Student: The target is a DUF952 domain-containing protein from Pseudomonadota: MSKIVFKIVTVREWSKATIDGVYSGSADDRRDGFIHLSAQHQLPGTLEKHFKDKGDLVLIAFEASTLGPELKWEQSRGGDLFPHLYGNLSVSEAMWQRHLQNDENGIPRIEEEWFVC

The starting nanobody, numbered sequentially along its chain, is: EVQLVESGGGLVQAGGSLRLSCAASGSFFSYFDLRWYRQAPGKQRELVASIFYDDVEEYVDSVKGRFTISRDNAENTLYLQMNSLKPEDTAVYYCWDFGVYRPNEQYWGQGTQVTVSS

Here is the predicted structure of the unmutated complex.
Amino acid sequence: MSKIVFKIVTVREWSKATIDGVYSGSADDRRDGFIHLSAQHQLPGTLEKHFKDKGDLVLIAFEASTLGPELKWEQSRGGDLFPHLYGNLSVSEAMWQRHLQNDENGIPRIEEEWFVC
Amino acid sequence: EVQLVESGGGLVQAGGSLRLSCAASGSFFSYFDLRWYRQAPGKQRELVASIFYDDVEEYVDSVKGRFTISRDNAENTLYLQMNSLKPEDTAVYYCWDFGVYRPNEQYWGQGTQVTVSS
């Protein structure tokens, strides 16, 4: 299981969370009953499938061990295990955050340098 | 490493004005979400105002209409214009930067003291 999991949020949602101290999830997360997270290898697919042509996004890293037993790795279509958090994200537990810019195809770009150390 | 340096505080009579400045040392502001907080003696630090990269401004109710947050990207500086000051505005004022930062660190400067006499 990955040691680090990631959340993609809008700048406005995350800014509000940094004031509140917690992030309760997107509208989709609340509908589904858990916060959708990603492992590093799952980020390209998630960005293309769900975040194409979206602006003003932030990628936020969390250490999986700090999220506790409410973090569950559950199978989705295609058989891959995705991290689902049955709870809120605490802002104080964020490891780092990065603003995402879209490439020429409208897909938010990540940089490999962000995942080193 | 980002260091934030606040200045412009002082002693002022009620009804007066002050303009606070905050400059980033060692790197530039992120320009996504910049904030002013304040802490009065014996109280918790509280949010005063925020400005986002699209220049939307948000204020706590007690300062709406009296305080204005602004920034100068060319000078890498955040401002707080404080008008119609009241004794309850007395506090140490701190700036905050929603930027790229190291894990588990929040950046706070020493602050700048604002004292409003009645």

All structures here are computed, so every effect on binding is a prediction rather than a measurement. What does D54E in the binder's CDR2 do?

Tutor: The modelled interaction gets weaker. D54 forms a salt bridge with target R12, while the glutamate variant cannot be placed reliably. The charge is unchanged, so the extra length may be the problem. The starting design remains the parent.

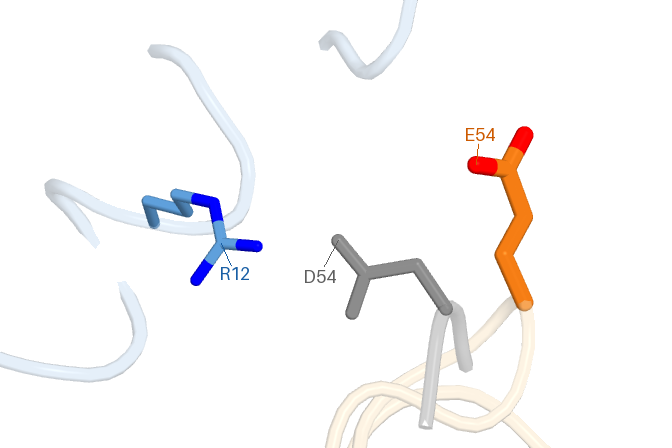
D54E beside target R12, with the old side chain gray, the new one orange and target residues blue. Throughout, dashed lines are the polar contacts of just the one model drawn; the description keeps to bonds found in a majority of the models.

Student: What about F98Q in CDR3?

Tutor: This also weakens the modelled interaction, so F98 stays. Its ring rests against target W14 and Q97, and with glutamine the binding arrangement becomes uncertain. This parent seems to depend on that packing.

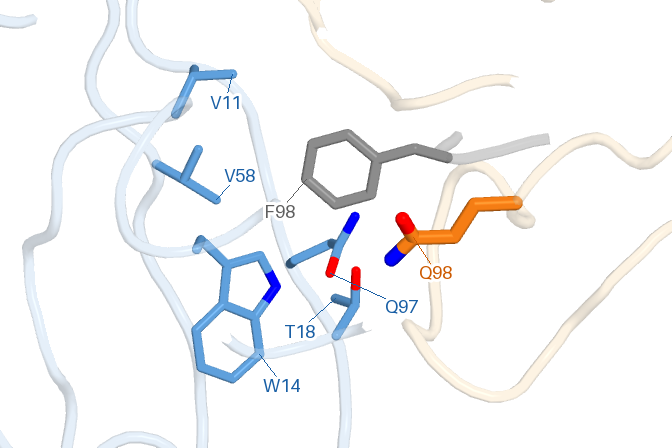
F98Q with target W14, T18, V58 and Q97.

Student: And F32I/D33I/Y53I/Y101S, spanning all three CDRs?

Tutor: The modelled interaction gets stronger, making this the parent. In CDR1, I32 keeps target V11 and H99 and adds Q97, while I33 replaces a hydrogen bond to target S15 with packing against V11 and S15. In CDR2, I53 gives up tyrosine's hydrogen bond to target D56 and meets H99. In CDR3, position 101 stays peripheral. Better nonpolar coverage around target V11 may help, but no edit can be credited alone.

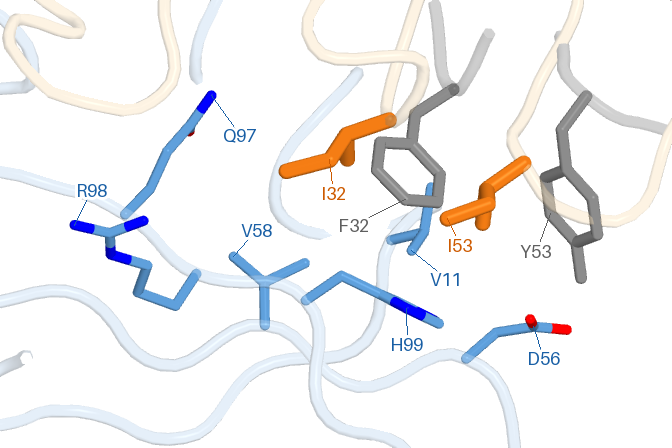
F32I and Y53I near target V11, D56, Q97 and H99.

Student: How does R35I in CDR1 fare?

Tutor: The modelled interaction becomes much weaker, and R35 is kept. Arginine hydrogen-bonds to target T18 and S15, including the S15 backbone, and lies against I19. Isoleucine's short, nonpolar side chain cannot make those bonds, which may be why no dependable arrangement emerges.

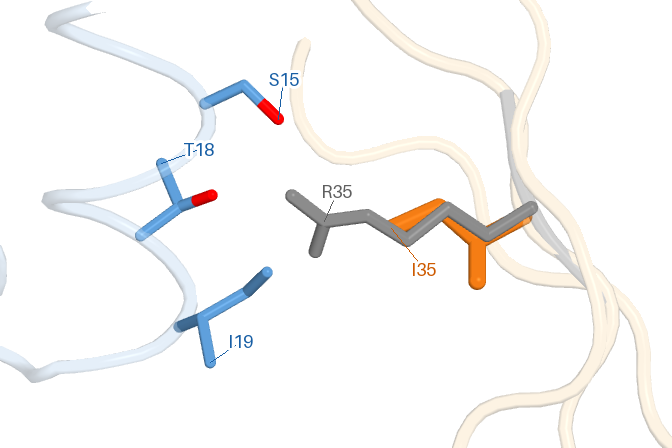
R35I laid onto the parent's pose, beside target S15, T18 and I19.

Student: Staying in CDR1, what does I33Y do?

Tutor: It sharply weakens the modelled interaction, so I33 stays. Isoleucine fits against target V11 and S15, whereas the tyrosine variant has no trustworthy placement. Both aspartate and isoleucine are accommodated here, suggesting that the ring is too bulky for this spot on the target helix.

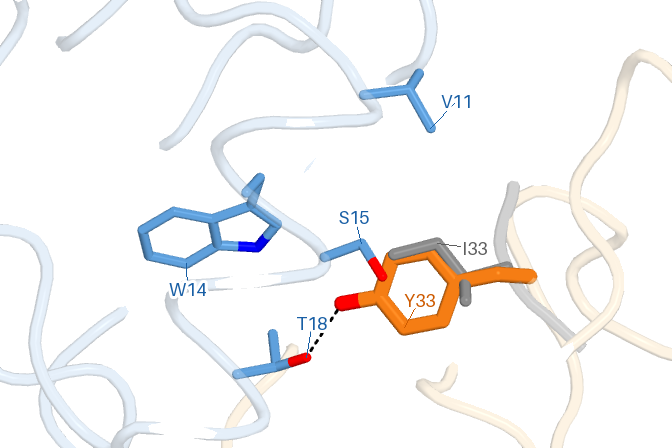
I33Y with target V11, W14, S15 and T18.

Student: What happens with F98Q on the current parent?

Tutor: The modelled interaction is about unchanged. F98 lies against target W14, T18 and Q97, and its backbone bonds to Q97. Glutamine loses the packing but hydrogen-bonds to Q97. Binder I32 leaves target V11, while binder S101 gains a backbone bond with target Q97 and binder P103 meets target W14. Those CDR3 gains may compensate, but the edit is not carried forward.

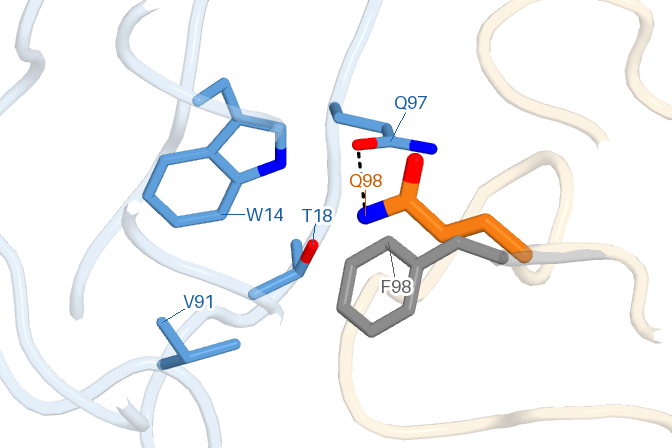
F98Q among target W14, T18, V91 and Q97.

Student: And V100M, further along CDR3?

Tutor: The modelled interaction holds steady, and the parent stands. Valine only grazes target Q97, and methionine finds no lasting contact, so this side chain probably contributes little.

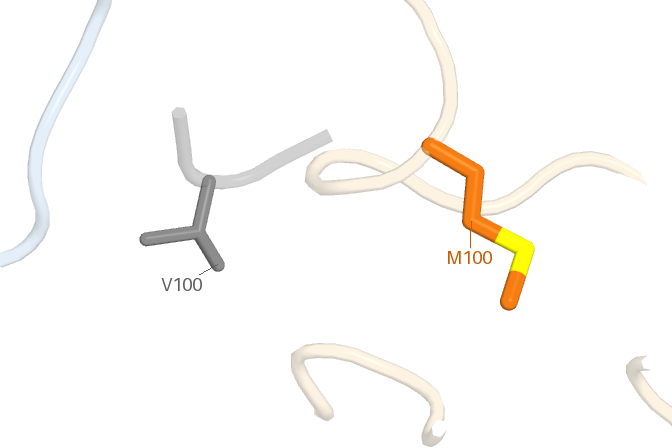
V100M, with the parent laid onto the new pose and no target residue close enough to draw.

Student: What comes of R35L/I53V/F98M/P103Y?

Tutor: A much weaker modelled interaction, so none is kept. In the parent, R35 bonds to target S15 and T18, I53 meets target H99, F98 covers target W14, T18 and Q97, and P103 touches target A94 and Q97. The variant cannot be positioned reliably. Losing arginine is a plausible cause given R35I, but this round does not isolate it.

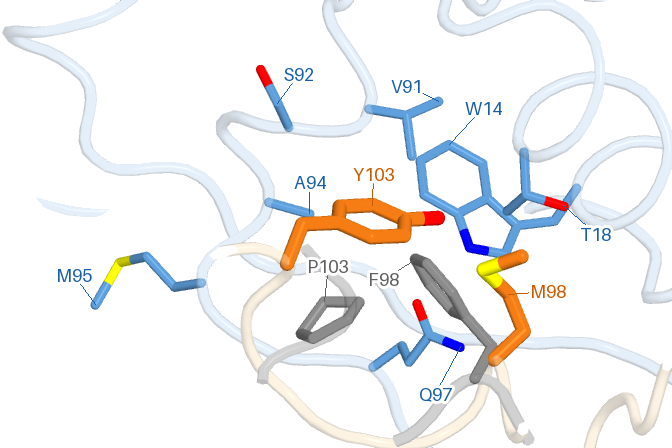
F98M and P103Y with target W14, T18, A94 and Q97.

Student: How about F52L in CDR2?

Tutor: The modelled interaction strengthens, and L52 joins the parent. Leucine touches the same target residues as phenylalanine: V11, R12 and S15. Nearby, binder I53 gains contact with target V11 as binder I32 loses it. The smaller side chain may let the loops settle better, though the contacts alone do not explain the gain.

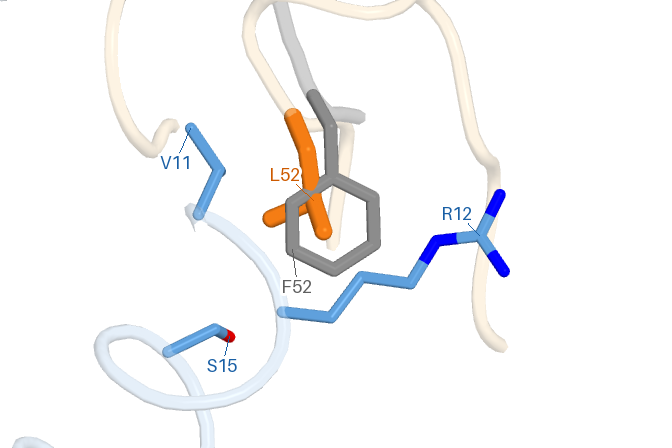
F52L beside target V11, R12 and S15.

Student: What does E58A, also in CDR2, change?

Tutor: It makes the modelled interaction weaker, so E58 stays. Glutamate only brushes target S15, and alanine only brushes I19. The effect may be indirect: binder I33, I53 and D54 lose packing with target W14, H99 and D56 respectively, although binder I32 regains target V11.

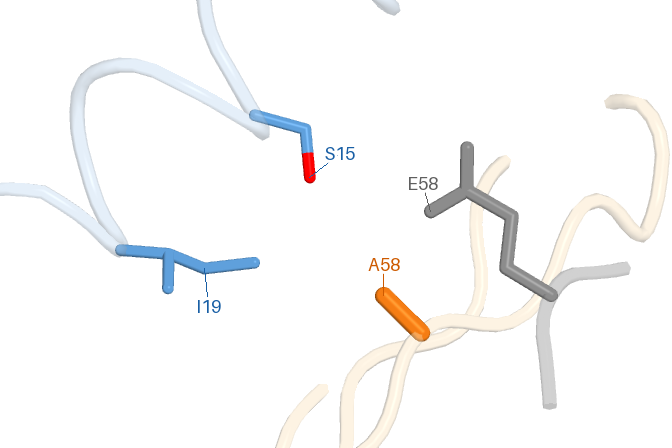
E58A near target S15 and I19.

Student: And R102P in CDR3?

Tutor: The modelled interaction grows stronger, and this becomes the parent. Arginine has no stable target contact, and proline just skims target M95. Binder I32 and I33 gain target V11, and binder I53 gains target D56, while packing by binder I33, D54 and F98 against target W14, D56 and T18 respectively is lost. Proline restricts the backbone, so it may favor a useful loop shape.

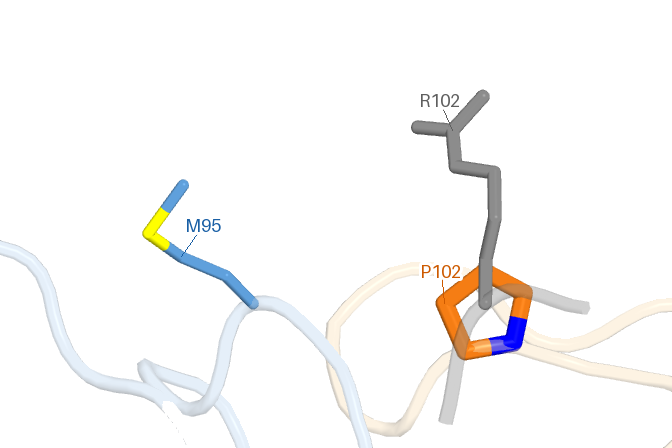
R102P beside target M95.

Student: With that proline in place, what does F98Q do?

Tutor: Now the modelled interaction gets much weaker, and F98 is retained. Here it sits against target V58 and Q97, with a backbone bond to Q97, while glutamine merely grazes T18 and Q97. Binder N104 also loses its backbone bond with target A94. The cost of this edit evidently depends on the parent, and this loop may be less able to compensate.

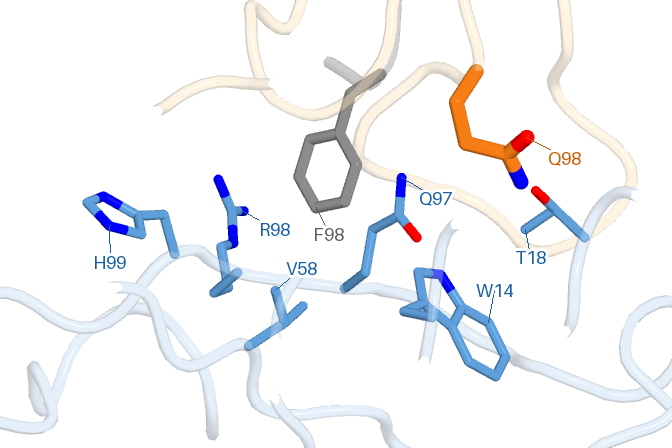
F98Q with target T18, V58, Q97 and H99.

Student: What about P103V in the same loop?

Tutor: The modelled interaction weakens, so P103 stays. Proline nestles against target A94, W96 and Q97, whereas valine holds no steady contact in this variant. Binder F98 loses target V58, and binder N104 loses its bond to target A94, suggesting that proline also helps position its neighbors.

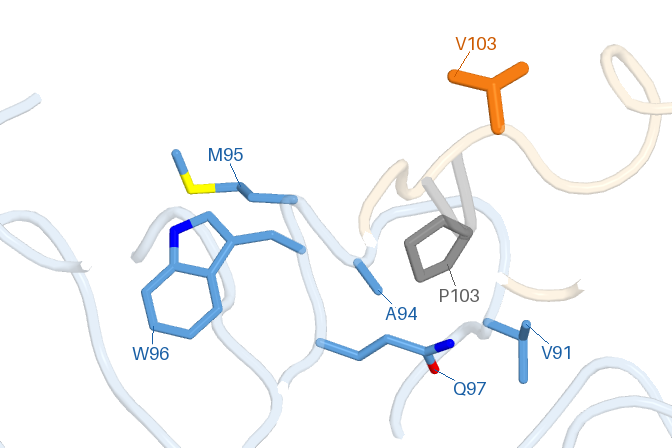
P103V near target A94, W96 and Q97.

Student: How does I53R/V56I/F98K/P103G turn out?

Tutor: The modelled interaction is far weaker, and the parent is unchanged. The variant has no reliable placement. Positive charges replace I53, which meets target V11, D56 and H99, and F98, which meets target V58 and Q97. Flexible glycine replaces the well-packed P103, and binder V56 grows beside target R12. Burying charge and loosening the loop could both hurt, but their effects cannot be separated.

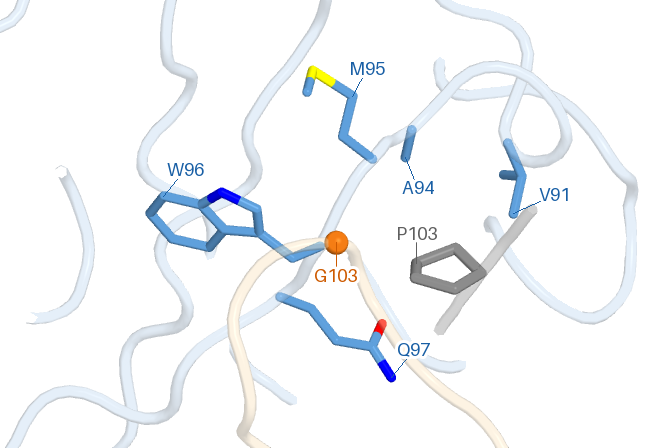
P103G laid onto the parent's pose, near target A94, W96 and Q97.

Student: And S30N/D54S/F98Q/P103V?

Tutor: That gives a weaker modelled interaction and is set aside. N30 in CDR1 only skims target Q97. S54 trades the salt bridge with target R12 for a hydrogen bond to target D56, removing a like-charge pairing, and binder E58 takes up a bridge with R12. Q98 makes only glancing contacts, but V103 here keeps target A94, W96 and Q97. The loss is smaller than with F98Q alone on this parent, so the other edits together seem to cushion it.

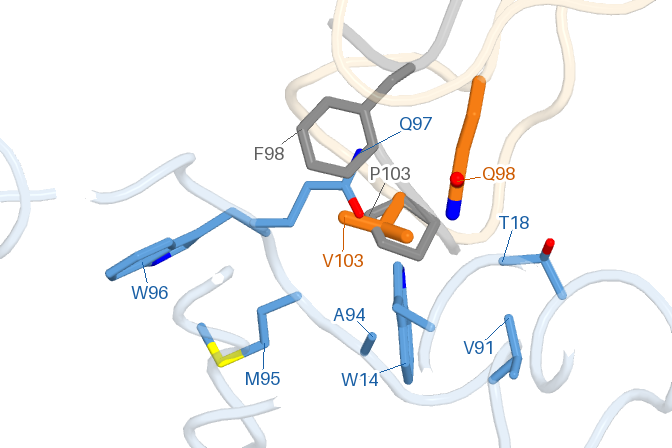
P103V and F98Q with target W14, T18, A94, W96 and Q97.

Student: What happens with I33D/R35N/L52E/F98Y?

Tutor: The modelled interaction weakens greatly, so the parent stands. No convincing arrangement emerges. Acids replace I33 and L52, both against nonpolar target V11. Asparagine may fall short of target S15 and T18, which R35 reaches, and tyrosine adds a hydroxyl to the ring beside target V58. Any of these could contribute.

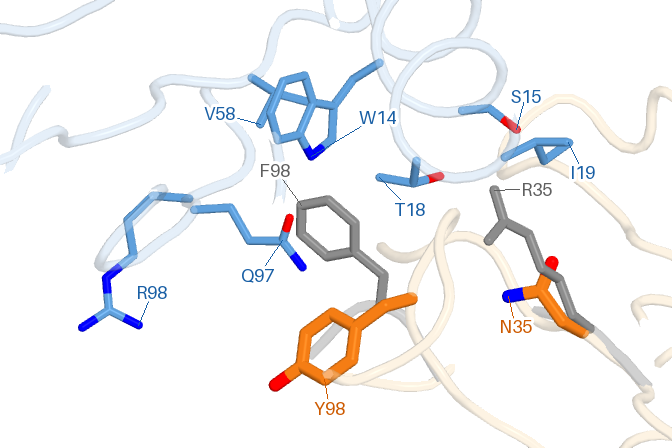
F98Y and R35N laid onto the parent's pose, with target S15, T18, I19, V58 and Q97.

Student: Which design comes out best overall?

Tutor: The one carrying F32I/D33I/F52L/Y53I/Y101S/R102P. Its modelled interaction is much stronger than the starting design's, with moderate confidence in the predicted interface. Its sequence is: EVQLVESGGGLVQAGGSLRLSCAASGSFFSYIILRWYRQAPGKQRELVASILIDDVEEYVDSVKGRFTISRDNAENTLYLQMNSLKPEDTAVYYCWDFGVSPPNEQYWGQGTQVTVSS

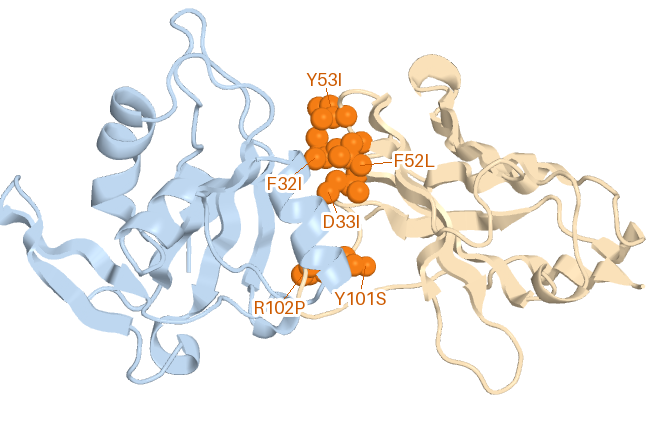
The final complex, with the target pale blue, the binder pale orange and side chains that differ from the start as orange spheres.

Student: What does this target want from a binder?

Tutor: The predictions favor aliphatic side chains at binder positions 32, 33, 52 and 53 around target V11, though only leucine 52 shows its benefit as a single edit. They favor arginine at 35 to bond with target S15 and T18, and aspartate at 54 to pair with target R12. Binder L47 and V56 add packing against target I19 and R12.

In CDR3, they favor phenylalanine at 98 against target V58 and Q97, and prolines at 102 and 103, with P103 against target A94, W96 and Q97 and the binder's N104 backbone bonded to A94.

They disfavor replacing R35, putting tyrosine at 33, lengthening D54 or trimming E58 to alanine. Glutamine at 98 is at best neutral, so an edit tolerated in one parent needs checking again in the next.